# Designing a minibinder against bacterial acylphosphatase

An arginine stands out at the binding site of this bacterial acylphosphatase, near the start of a helix and just past a glycine-rich loop. Here an 89-residue helical minibinder facing that site was altered one change at a time, always starting from the best design so far, called the template. All structures and all effects on binding came from prediction, and none from measurement.

Target sequence: MPELTETRRAFRIHGRVQGVGFRMWTYRTASELGLRGTVRNMPDGTVEVVAAGPLEALDRLRTLLHEGPPAAEVARVDETEPPAGDLPAGFEIR

Starting binder sequence: SKEEKIEEYKEKAKKAIKKAIKKAEEKGEKEAVELFKEMFKVVSKPEPDVEKIKKLKDRLFKIILKAGFPPEYIYAYDNFLNVLDLLEQ

That arginine, target Arg23, met Asp78, Leu81, Asn82 and Asp85 on the binder's fourth helix. Beside it, target Met24, Tyr27 and Arg28 lay against hydrophobic binder side chains. Every change below refers to a binder residue.

## Trial 1: p.Phe61Leu

Phe61, on the binder's third helix, rested against target Met24 and Tyr27. With leucine in its place, the design ranked about level with the template and was not adopted. Leu61 kept both contacts and reached target Ile93. Elsewhere, binder Lys57 gained a hydrogen bond to the Ile93 backbone, while binder Tyr75 lost touch with target Val20. An aromatic ring seemed dispensable here if the side chain stayed nonpolar.

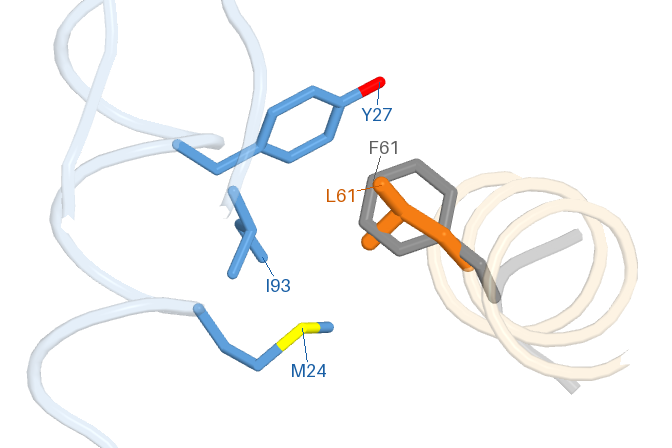
The p.Phe61Leu change, with the old side chain in gray, the new one in orange, and target Met24, Tyr27 and Ile93 in blue. Dashes in these pictures mark polar contacts in a single prediction; the text goes by what most predictions agree on, which may be fewer bonds.

## Trial 2: p.Asp78Trp

Tryptophan replaced Asp78, which hydrogen-bonded to the backbone of target Gly19, Val20 and Gly21 and held target Arg23 through a salt bridge and a backbone hydrogen bond. The variant ranked far lower. It could not be placed reliably on the target, probably because a bulky, neutral ring cannot substitute for a small carboxylate nestled against a loop.

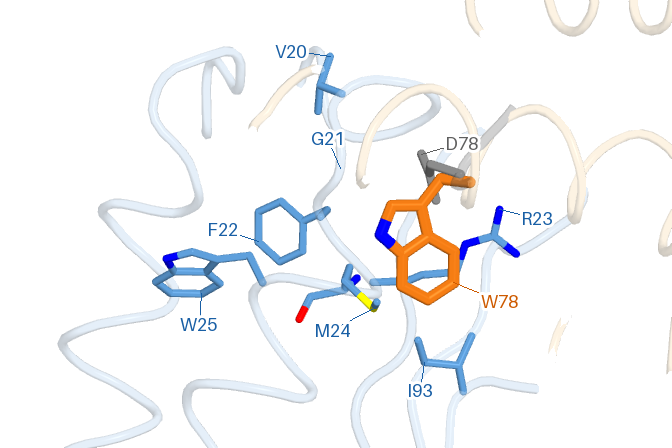
The p.Asp78Trp variant laid onto the template's pose, near target Val20 through Trp25.

## Trial 3: p.Phe61Tyr

This change added a hydroxyl to Phe61, the ring lying on target Met24 and Tyr27. The design ranked lower, and its binding arrangement was uncertain. Since leucine had been tolerated, the likely cost was fitting a longer side chain with a polar tip into a hydrophobic contact.

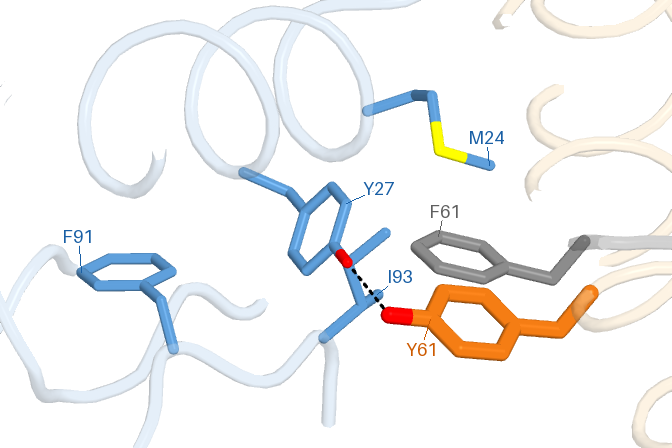
The p.Phe61Tyr change beside target Met24, Tyr27, Phe91 and Ile93.

## Trial 4: p.Asp78Ser

Asp78, the partner of the target's glycine-rich loop and Arg23, was shortened to serine. A far lower rank followed, with no dependable model of the complex. Serine is small and can form hydrogen bonds, so the missing charge and reach offered a better explanation than crowding.

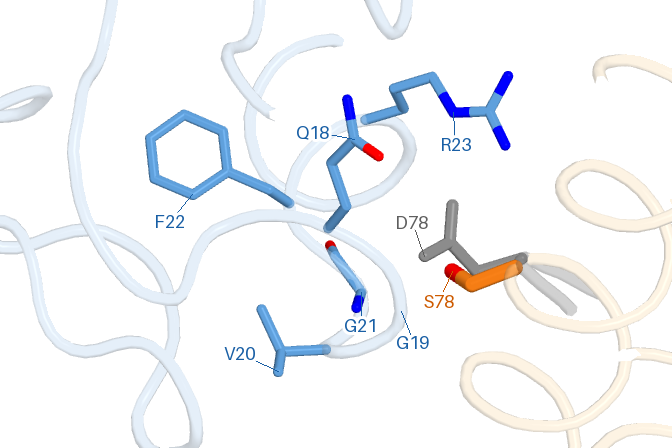
The p.Asp78Ser change with target Gln18 through Arg23.

## Trial 5: p.Tyr75Phe

On the fourth helix, Tyr75 touched target Val20, and phenylalanine removed its hydroxyl. The rank was essentially unchanged, so the template kept tyrosine. Phe75 still met Val20 and also touched target Gly19, suggesting that the ring did the useful work.

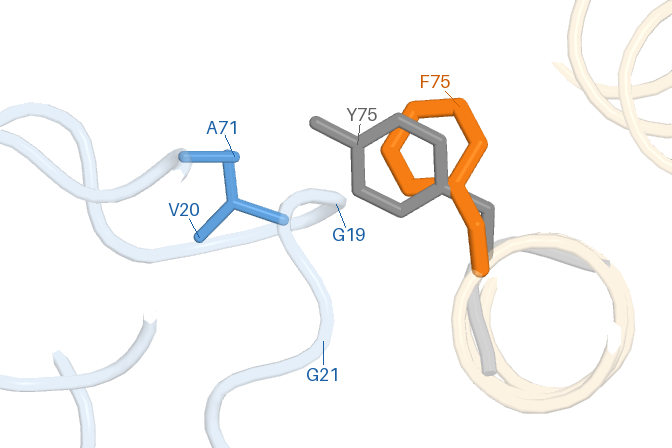
The p.Tyr75Phe change near target Gly19, Val20, Gly21 and Ala71.

## Trial 6: p.Asp78Tyr

Tyrosine took the place of Asp78 against the target's loop backbone and Arg23. This design ranked far lower than the template. No trustworthy pose emerged; a neutral hydroxyl at the end of a large ring presumably could not reproduce the carboxylate's close hydrogen bonds.

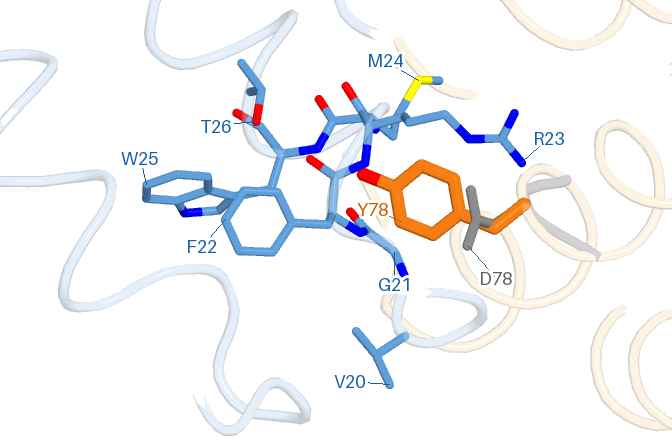
The p.Asp78Tyr variant overlaid on the template's pose, with target Val20 through Thr26.

## Trial 7: p.Asp78Phe

Phenylalanine was substituted for Asp78, where the acid had linked target Gly19, Val20, Gly21 and Arg23. The result ranked far lower, and its position on the target was unresolved. A nonpolar ring would be expected to leave the loop's backbone groups and the arginine without a side-chain partner.

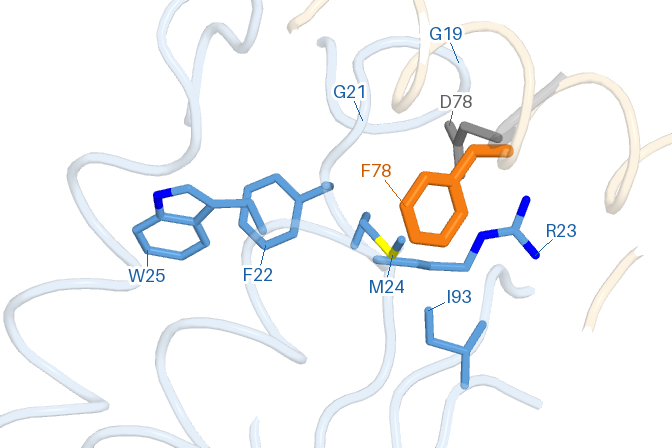
The p.Asp78Phe variant set onto the template's pose, near target Gly19 and Gly21 through Trp25.

## Trial 8: p.Asp78Gln

Here Asp78, with its loop hydrogen bonds and salt bridge to target Arg23, became glutamine. The variant ranked far lower and gave no reliable contacts to inspect. Glutamine is polar but longer and uncharged, so polarity alone was apparently insufficient.

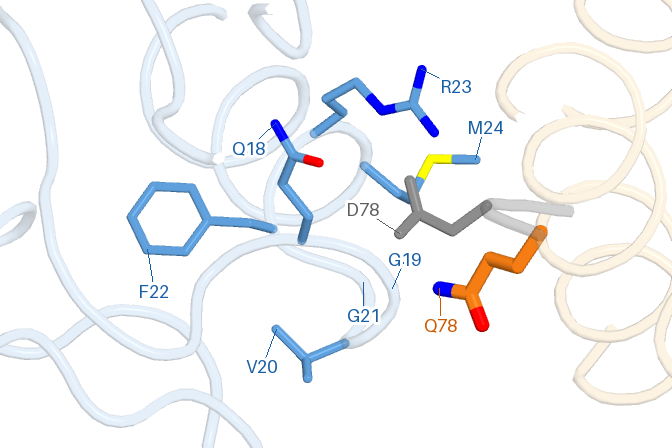
The p.Asp78Gln change alongside target Gln18 through Met24.

## Trial 9: p.Tyr77Arg

Tyr77, on the fourth helix, leaned on target Met24 and was exchanged for arginine. The design ranked far lower, leaving the starting sequence as the template. Its bound geometry was uncertain. Plausibly, the change removed aromatic packing around the methionine and brought an unfavorable positive charge near target Arg23.

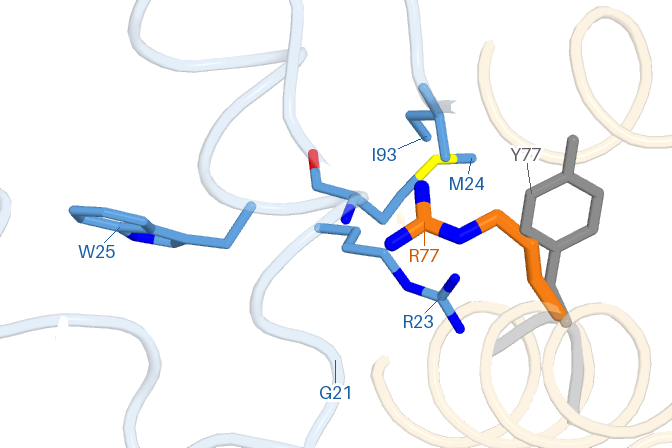
The p.Tyr77Arg variant laid onto the template's pose, near target Arg23, Met24 and Ile93.

## Trial 10: p.Phe69Tyr

Phe69, in the loop between the binder's third and fourth helices, lay against target Met24 and Arg28. With tyrosine there, the design ranked far higher and became the template.

Tyr69 kept the same partners, while binder Tyr77 gained contact with target Ile93 and binder Leu65 lost contact with target Tyr27. A hydroxyl may suit the polar surroundings of Arg28, but no new hydrogen bond appeared, and the contacts did not fully explain so large a gain.

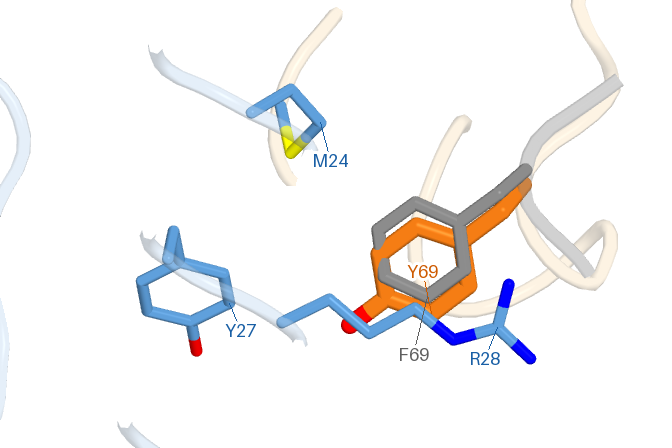
The p.Phe69Tyr change beside target Met24, Tyr27 and Arg28.

## Trial 11: p.Phe61Tyr

In the template carrying Tyr69, Phe61 touched target Met24, Tyr27 and Ile93. Tyrosine was tried in this setting and ranked far lower. As before, the complex could not be modelled with confidence, strengthening the inference that this nonpolar patch accommodates a hydroxyl poorly. The same chemical change thus had opposite effects at positions 61 and 69.

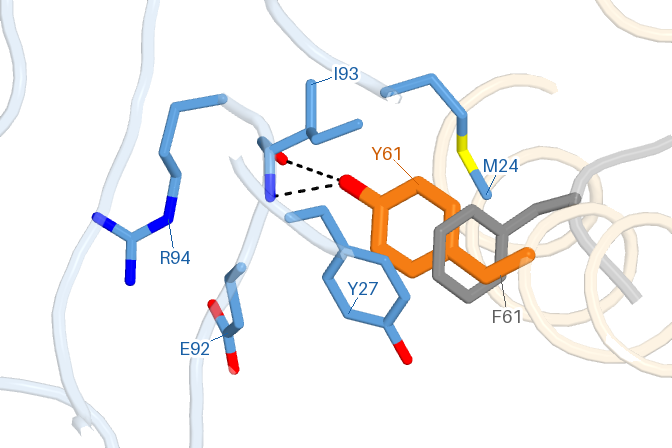
The p.Phe61Tyr change with target Met24, Tyr27 and Glu92 through Arg94.

## Trial 12: p.Gln89Ile

Gln89, at the binder's C terminus, only grazed target Pro43. Changing it to isoleucine sent the design far lower in rank. Ile89 made no lasting contact with the target, and binder Tyr77 lost its contact with target Ile93. An exposed hydrophobic end may have been unfavorable, though these small differences hardly accounted for the size of the drop.

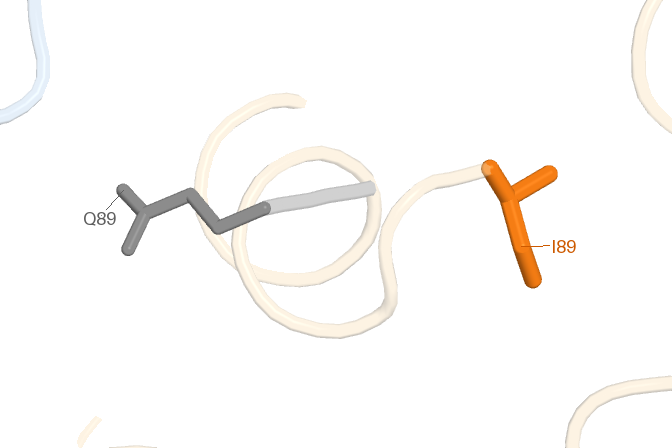
The p.Gln89Ile change, with the old binder laid onto the new pose and no target residue close enough to draw.

## Trial 13: p.Tyr75Arg

Arginine replaced Tyr75, which in this template covered target Val20, Gly21 and Ala71. The variant ranked lower. Arg75 retained only the Val20 contact. Together with the earlier tolerance of phenylalanine, this suggested that a flat ring fits these small nonpolar residues better than a flexible, charged chain.

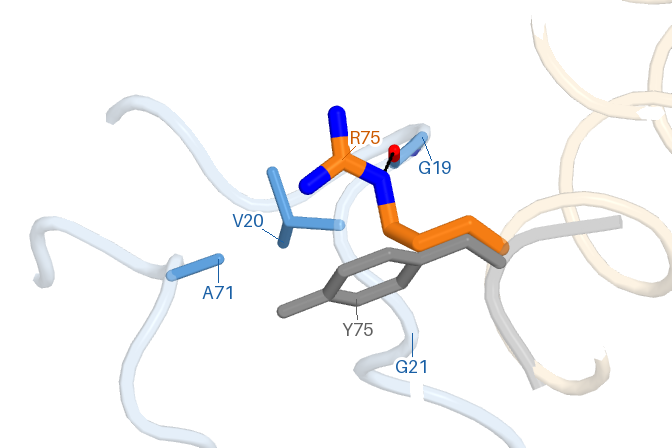
The p.Tyr75Arg change near target Gly19, Val20, Gly21 and Ala71.

## Trial 14: p.Asp78Trp

With Tyr69 present, Asp78 still bonded to the target's loop and Arg23, and it sat snugly against target Gly19 and Gly21. Tryptophan at this position ranked far lower, again without a credible pose. The improvement at position 69 evidently could not make up for losing the carboxylate.

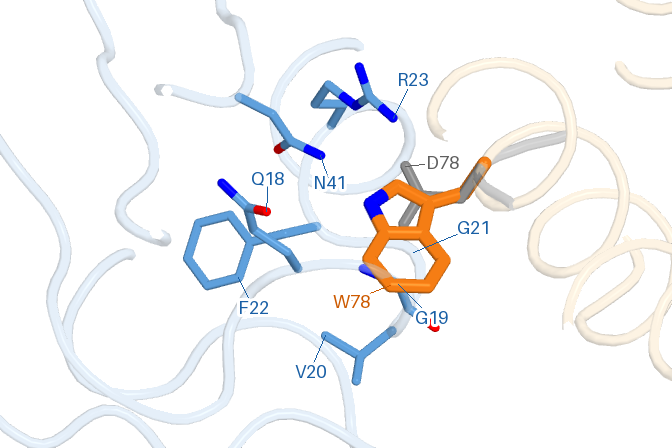
The p.Asp78Trp variant overlaid on the template's pose, with target Gln18 through Arg23 and Asn41.

## Trial 15: p.Leu60Ala

Leu60, on the third helix, had no consistent contact with the target and was trimmed to alanine. The design ranked higher and became the template, now carrying both Ala60 and Tyr69. Ala60 did not engage the target either, so contacts gave no explanation. Alanine favors helices, and it may have eased the binder's own packing next to Phe61.

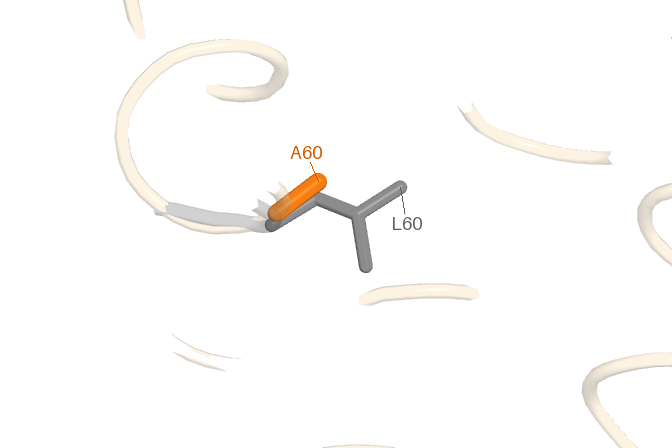
The p.Leu60Ala change, with no target residue near enough to show.

## Trial 16: p.Tyr9Lys

Tyr9, on the first helix, lacked any stable target contact and was changed to lysine. The variant ranked about the same, and the template was retained. Lys9 also stayed off the interface, consistent with a position that had little influence on predicted binding.

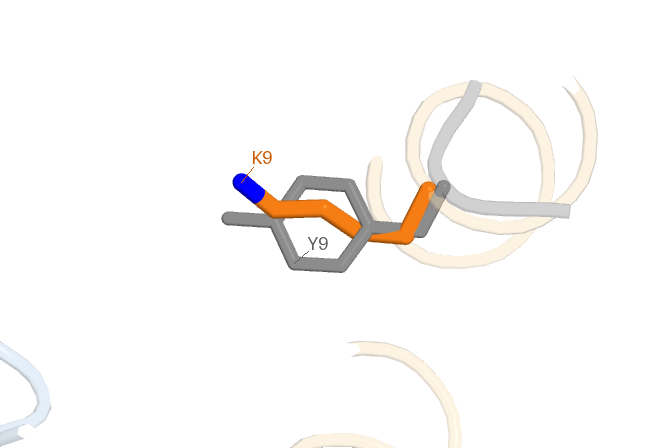
The p.Tyr9Lys change, with no target residue within drawing distance.

## The resulting design

The best design carried p.Phe69Tyr and p.Leu60Ala. It ranked far higher than the start, and its interface was predicted with confidence.

Final binder sequence: SKEEKIEEYKEKAKKAIKKAIKKAEEKGEKEAVELFKEMFKVVSKPEPDVEKIKKLKDRAFKIILKAGYPPEYIYAYDNFLNVLDLLEQ

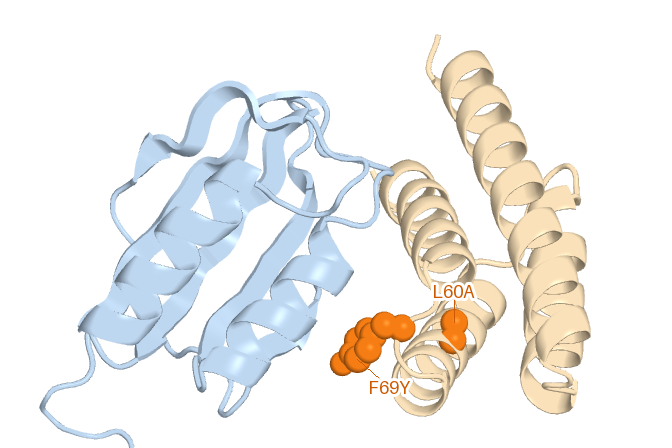
The whole final complex, with the target in pale blue, the binder in pale orange and the changed side chains, Ala60 and Tyr69, as orange spheres.

## What this target wants from a binder

The predictions favored a short, negatively charged side chain where the target's Gly19, Val20 and Gly21 meet Arg23. Binder Asp78 filled that role, and every replacement tried, whether small, polar or aromatic, ranked far lower. Around it in the final model, binder Asn79 bonded to the target's Gly19 backbone, Asn82 bonded to target Arg23 and Asn41, and Leu81 and Asp85 gave Arg23 packing and a salt bridge, respectively. These supporting positions were not varied.

The predictions also favored hydrophobic cover for target Met24, Tyr27 and Ile93, shared among binder Phe61, Ile64, Leu65, Tyr69, Ile74 and Tyr77. Position 61 suited phenylalanine or leucine, whereas position 69, beside target Arg28, strongly preferred tyrosine to phenylalanine. Position 75 did best with an aromatic ring over target Val20, and away from the contacts, alanine outranked leucine at position 60.

By these predictions, the changes to avoid were removing the aspartate at 78, adding a hydroxyl to the ring at 61, putting arginine at 75 or 77, and placing isoleucine at 89.